A phenylalanine, set just after a proline in a loop, marked one side of the binding site on an MmcQ-like protein from Actinomycetota. Around it, loops and strands mixed hydrophobic side chains with histidines and basic residues. The binder was a 122-residue nanobody, and every mutation below was made in it. All structures and binding effects were inferred by computation, not observed.

Target sequence: MTRDLLVQICLEQPEAIEDFPFGEHVSVFKVGGKMFALLPFGSDVVSVTVKCDPGKAESLRQKYSAVRASNFHKKHWNRVFLDGSIPLKEIQEWIEDSYDLVVDNLPKTLRSRLQQEIRDLGD

Starting nanobody, numbered sequentially along the chain: QVQLVESGGGLVQAGASLRLSCAASGSLLNSDFSQFGWYRQAPGKQRELVAAIFFMDGYTNYADSVKGRFTISRDRAKNMVYLQMNSLKPEDTAVYYCNFLGIPDDGDKSSWGQGTQVTVSS

Predicted starting complex, target first:
């Protein structure tokens, strides 16, 4: 149930796709070919790994014991464990923030098209 | 870029054991978003997955034909990946390749070793 909600949040992002580059035990959510979230299957505790500004990433890890650094180059990723200590709404915002960070680094043409798509849907 | 060098292959009799090693070097080796794998290719056949280990959680995946006989493992400190092959059969004869798959910044990136021959005689 909780995992399905995270999948839904990830796939609701404009042009997001679900991919399985490491096999069926983990979902990788991408936009423009770049990962913005990673979500393992079958774990006792559901977790989602998201990109975050480095300063905010450290602050969140200090605030929440359920937020841990992901061992990825330059510490721009947090692994968030859904152990009940963090409201799902905040986790949703962190997924959306991760998506935005990834889109911000896409080539200008693709970035502009995605931003227009969001504007058209919201207006 | 990741470089991979396999070793440990050879000619053995059916029922024997071998341990393959893969020495890895390069950037992003210890990323949670990476996977090491062993693949094999017999003459006239497609390259097939033998075993894989996902770095983030240590999850392992095996081909049905090797389950219970082969074990993949890693040594993070030495950047080594191993394949312990027990109870070898003639049908395990193949060139074995180490593989690294890294994500996310550049899209899916795959690096391959040169391969090591394993020959199992009856």
């Amino acid at each position: 149930m909780t995992r399905d909600l995270l999948v839904q949040i990830c796939l609701e992002q404009p042009e997001a796709i679900e991919d399985f580059p490491f096999g069926e035990h983990v979902s990788v959510f991408k936009v423009g070919g770049k990962m913005f979230a990673l979500l393992p299957f079958g774990s006792d505790v559901v977790s989602v790994t998201v990109k975050c500004d480095p300063g905010k990433a450290e602050s969140l890890r200090q605030k929440y014991s359920a937020v841990r650094a992901s061992n990825f180059h330059k510490k721009h990723w947090n692994r968030v464990f859904l152990d009940g200590s963090i409201p799902l709404k905040e986790i949703q915002e962190w997924i959306e923030d991760s998506y935005d960070l990834v889109v911000d680094n896409l080539p200008k043409t693709l970035r502009s098209r995605l931003q227009q798509e969001i504007r058209d849907l919201g207006d | 870029q990741v470089q991979l060098v396999e070793s440990g292959g050879g000619l053995v009799q059916a029922g024997a054991s071998l341990r393959l090693s893969c020495a890895a070097s390069g950037s992003l080796l210890n990323s949670d978003f990476s996977q090491f794998g062993w693949y094999r290719q017999a003459p006239g056949k497609q390259r097939e997955l033998v075993a894989a280990i996902f770095f983030m959680d240590g999850y392992t995946n095996y081909a049905d034909s090797v389950k219970g006989r082969f074990t993949i493992s890693r040594d993070r400190a030495k950047n080594m990946v191993y394949l312990q092959m027990n109870s070898l059969k003639p049908e395990d004869t193949a060139v074995y390749y180490c593989n690294f798959l890294g994500i996310p910044d550049d899209g899916d990136k795959s690096s391959w070793g040169q391969g090591t021959q394993v020959t199992v005689s009856s």

This nanobody was the first baseline, the best design so far, on which mutations were made and against which they were judged.

## Round 1: positions 59 and 101

Changing Y to L at position 59 and L to F at position 101 was predicted to be roughly binding-neutral. In CDR2, Y59 had rested against target H25, which the shorter leucine only grazed. In CDR3, F101 lay against target P21 and F22, just as L101 had, so the larger ring found no new partner. The baseline was kept.

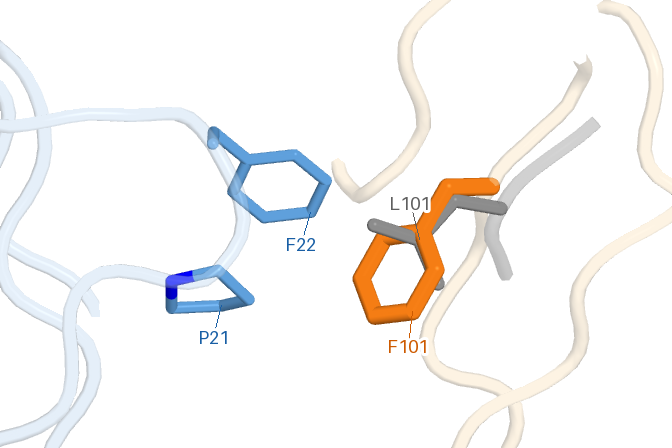
L to F at position 101 beside target P21 and F22, with the old side chain gray, the new one orange and target residues blue. Only one of the repeated predictions is pictured each time, with dashes for its possible hydrogen bonds; the text follows the consensus of the predictions, so the two can differ.

## Round 2: positions 28, 32 and 108

Against the baseline, L to I at position 28, D to W at position 32 and D to Q at position 108 likely lost heavily on binding. The variant could not be placed reliably on the target. In CDR1, L28 had leaned on target H73, and D32 had hydrogen-bonded to target S70 and N71. In CDR3, D108 had formed a salt bridge with target K30. Bulky tryptophan may have disrupted the polar fit, while neutral glutamine could not preserve the charge pair.

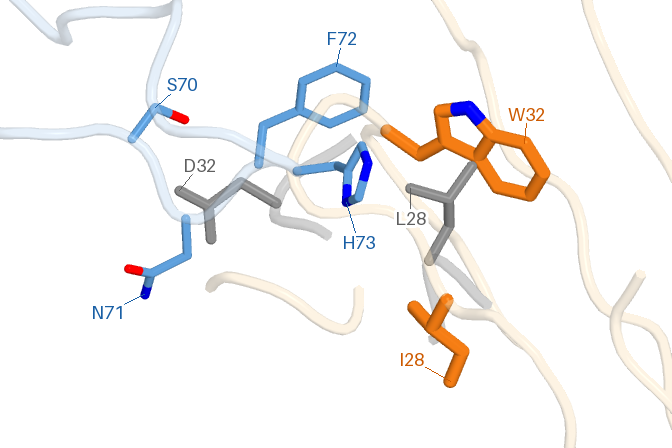
D to W at position 32 and L to I at position 28, overlaid on the baseline pose near target S70, N71, F72 and H73.

## Round 3: positions 31 and 33

Introducing S to Q at position 31 and F to Q at position 33 brought a steep decline in predicted binding. No dependable binding mode emerged. In CDR1, S31 had only brushed the target, but F33 had nestled among target M35, L38, T49, F72 and W77. A polar amide was probably a poor substitute for a ring in such hydrophobic surroundings.

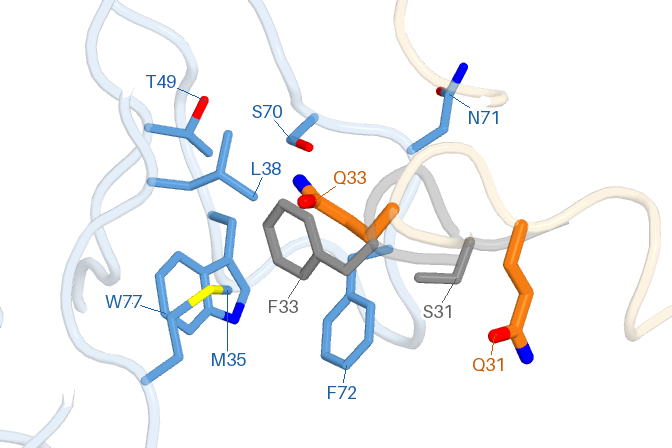
F to Q at position 33 and S to Q at position 31, overlaid on the baseline pose near target M35, L38, N71, F72 and W77.

## Round 4: positions 33 and 59

With F to L at position 33 and Y to T at position 59, predicted affinity was severely compromised. The model gave no trustworthy complex. Leucine kept position 33 hydrophobic but lacked the broad face of a ring, and threonine may have been too short to reach target H25. Either could have contributed.

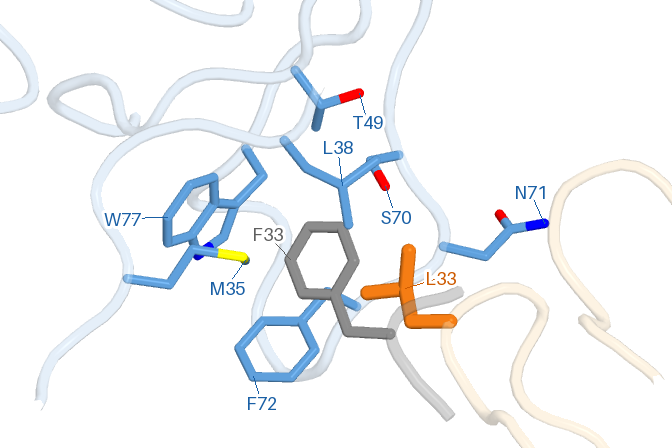
F to L at position 33, overlaid on the baseline pose among target M35, L38, T49, F72 and W77.

## Round 5: positions 54 and 108

For predicted binding, F to A at position 54 with D to E at position 108 was very harmful. The nanobody's placement became uncertain. In CDR2, F54 had covered target F22, H25 and V26, a surface that alanine's methyl group could hardly span. Glutamate kept the charge that had paired with target K30, but also the potential repulsion from nearby target D19.

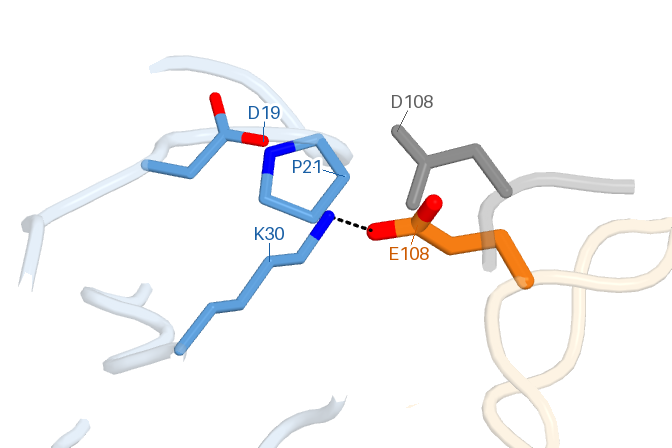
D to E at position 108 near target D19, P21 and K30.

## Round 6: positions 33 and 105

It seemed that F to R at position 33 with D to Y at position 105 was strongly unfavorable to modelled binding. No convincing pose was found. Arginine plausibly paid a high price for bringing charge into the hydrophobic pocket. In CDR3, D105 had hydrogen-bonded to target K34 through its backbone, so the effect of its new side chain was harder to judge.

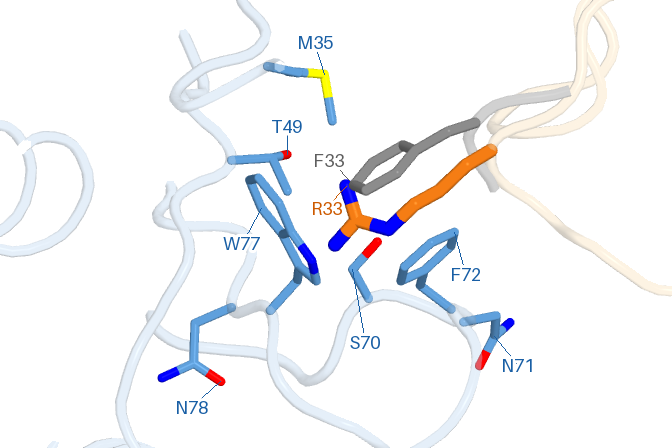
F to R at position 33, overlaid on the baseline pose near target M35, T49, F72 and W77.

## Round 7: positions 32 and 101

Changing D to P at position 32 and L to E at position 101 was a large predicted loss for binding. The complex could not be modelled with confidence. Proline lacks both a carboxylate and a backbone NH, which probably undid hydrogen bonding to target S70 and N71. Glutamate put a charge where leucine had met the nonpolar target P21 and F22.

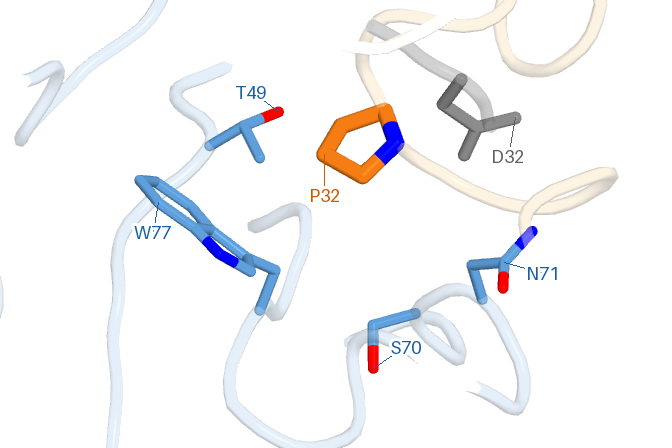
D to P at position 32 near target T49, S70, N71 and W77.

## Round 8: positions 54 and 103

Against the baseline, F to D at position 54 with I to V at position 103 likely lost on binding by a wide margin. No reliable pose remained. Both original residues had pressed against target F22, with I103 in CDR3 also meeting target P21. Charging one and shortening the other presumably weakened this hydrophobic cover. The starting design was still the baseline.

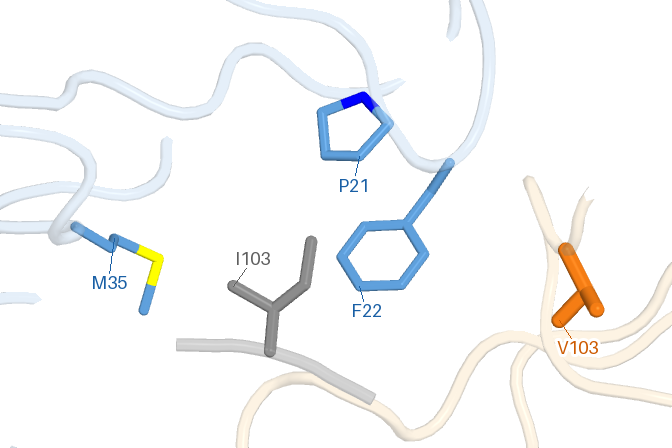
I to V at position 103, overlaid on the baseline pose near target P21, F22 and M35.

## Round 9: positions 33, 103 and 105

Introducing F to Y at position 33, I to L at position 103 and D to E at position 105 improved predicted binding. The pose shifted. Y33 kept target L38, T49 and F72, exchanged target M35 and W77 for F22 and V26, and hydrogen-bonded to T49. L103 extended its contacts from target P21 and F22 to M35 and F72, while E105 lost the backbone bond to target K34.

Elsewhere, binder S31 and D57 gained hydrogen bonds to target N71 and H25, respectively. A ring able to satisfy a polar neighbor may have suited the pocket, although no mutation was isolated. All three entered the baseline.

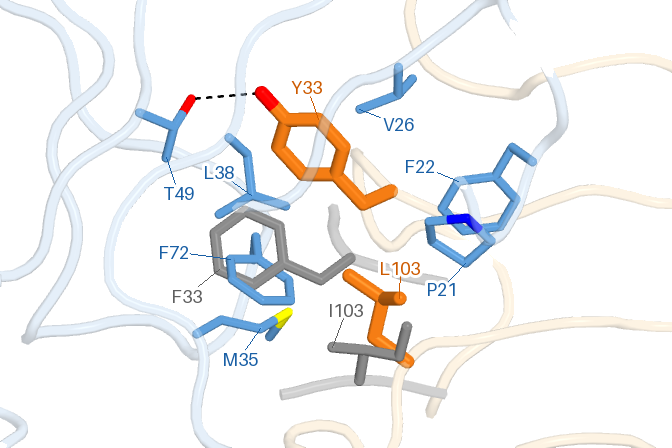
F to Y at position 33 and I to L at position 103 among target P21, F22, V26, M35, L38, T49 and F72.

## Round 10: positions 31 and 35

With S to N at position 31 and Q to L at position 35, predicted affinity was badly compromised. The model no longer settled on a pose. S31 had bonded to the backbone of target N71, and Q35, also in CDR1, had lain against target F22. Leucine might have been expected to suit that ring, and the contacts offered no clear explanation.

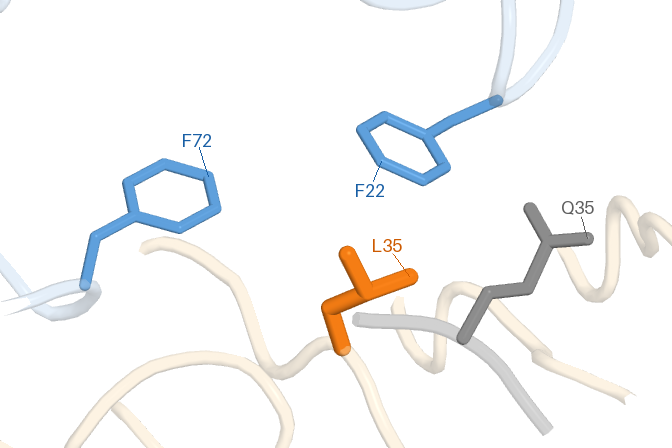
Q to L at position 35 near target F22 and F72.

## Round 11: positions 35 and 59

For predicted binding, Q to L at position 35 with Y to R at position 59 was highly detrimental. Again the pose was unresolved. Arginine replaced the ring lying against target H25 with a flexible, charged chain. L35 was shared with the previous round, making it a suspect, though it was not tested alone.

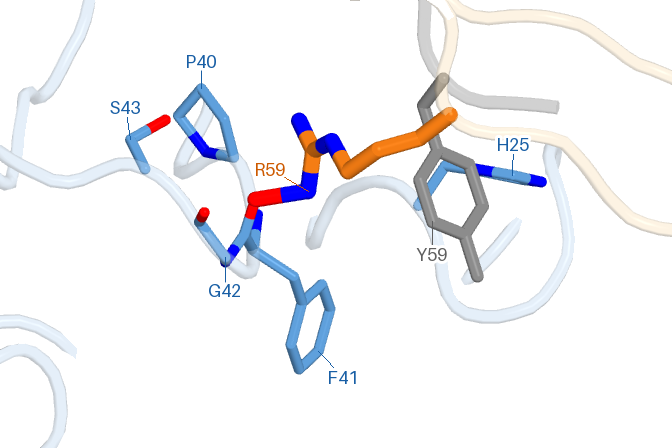
Y to R at position 59 near target H25, P40 and G42.

## Round 12: positions 102 and 104

It appeared that G to V at position 102 with P to L at position 104 was favorable to modelled binding. Neither original CDR3 residue had made steady target contact. V102 made none either, and L104 merely skimmed target M35 and F72. However, binder E105 gained a salt bridge to target K51, while binder S31 lost its hydrogen bond. Replacing glycine and proline changes backbone preferences, so the benefit may have come from reshaping the loop. Both mutations were carried forward.

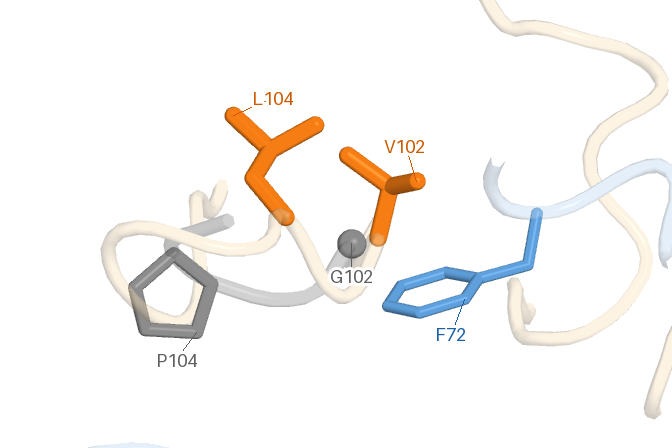
P to L at position 104 and G to V at position 102 near target F72.

## Round 13: positions 54 and 56

Changing F to L at position 54 and M to L at position 56 was a predicted gain for binding. In CDR2, L54 kept target F22 but gave up target H25 and V26, while L56 met target P40 and R79, as methionine had. The contacts did not explain the gain, but they suggested that a midsized hydrophobic residue sufficed at position 54. This variant became the baseline.

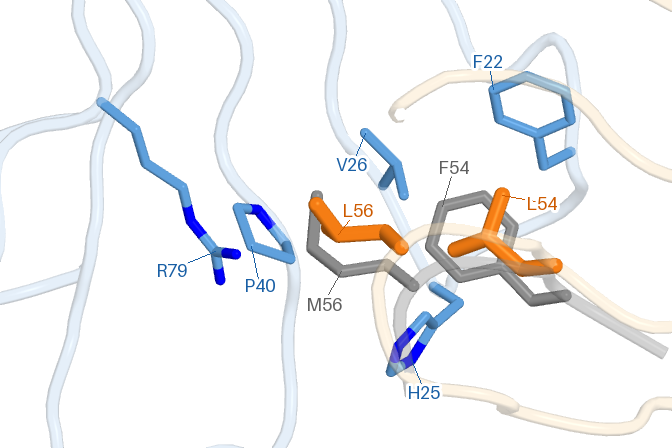
F to L at position 54 and M to L at position 56 near target F22, H25, V26, P40 and R79.

## Round 14: positions 32 and 59

Against the baseline, D to E at position 32 with Y to R at position 59 likely lost a great deal on binding. E32 still bonded to target S70 and N71 and added a salt bridge to target R79, and R59 still touched target H25. Yet binder D57 lost its hydrogen bond to that histidine, and binder E105 lost a hydrogen bond and packing that it had by then established with target W77. These losses may have outweighed the new charge pair.

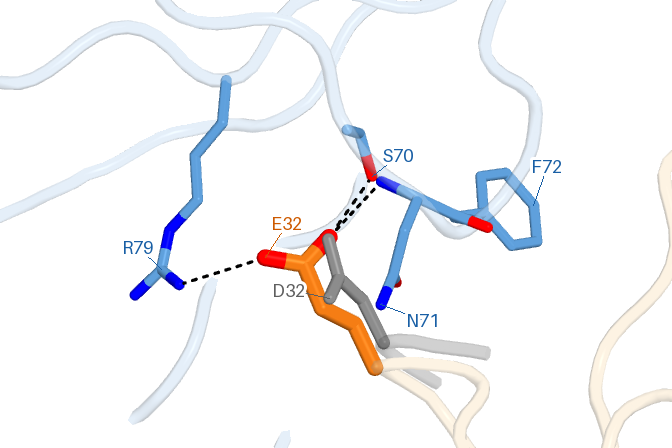
D to E at position 32 near target S70, N71, F72 and R79.

## Round 15: positions 31, 35 and 110

Introducing S to N at position 31, Q to L at position 35 and S to E at position 110 produced a decline in predicted binding. N31 settled against target F72, L35 reached target H25 as well as F22, and position 110 in CDR3 still made no steady contact. Meanwhile, binder Y33 lost target F22 and binder D57 lost its bond to target H25. Leucine may have disturbed its neighbors around those two residues. The baseline stood.

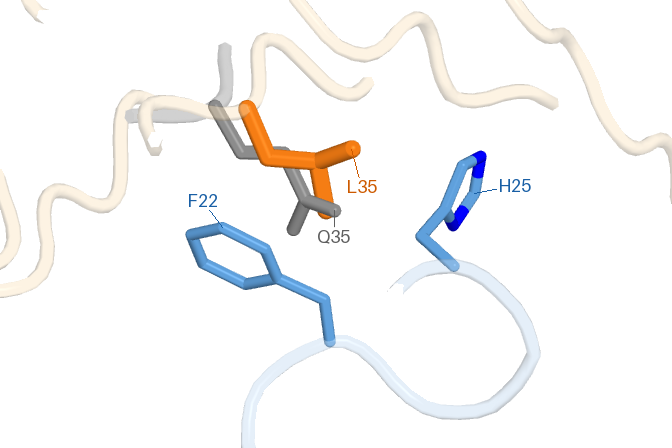
Q to L at position 35 beside target F22 and H25.

## What the predictions favored

The best design came from round 13, combined the mutations of rounds 9, 12 and 13, and was predicted to bind far better than the start.

Final sequence: QVQLVESGGGLVQAGASLRLSCAASGSLLNSDYSQFGWYRQAPGKQRELVAAILFLDGYTNYADSVKGRFTISRDRAKNMVYLQMNSLKPEDTAVYYCNFLVLLEDGDKSSWGQGTQVTVSS

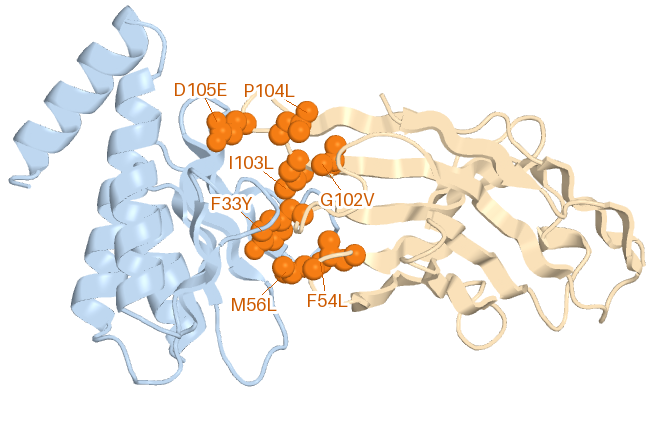
The final complex, with the target pale blue, the nanobody pale orange and side chains that differ from the start as orange spheres.

The predictions favored an aromatic residue at binder position 33, with tyrosine filling the pocket around target V26, L38 and F72 and bonding to target T49. Target F22 was surrounded by binder Y33, Q35 and leucines at 54, 101 and 103, while binder L56 lay against target P40 and R79. Polar contacts completed the interface: binder D32 with target S70 and N71, binder D57 and Y59 with target H25, and binder E105 with target K51 and W77. Binder V102 and L104 seemed to help indirectly.

The predictions disfavored variants with a nonaromatic residue at 33, alanine or aspartate at 54, glutamate at 101, leucine at 35, arginine or threonine at 59, or any tested replacement of D32. Because mutations always came in groups, these warnings applied most firmly to the combinations tried.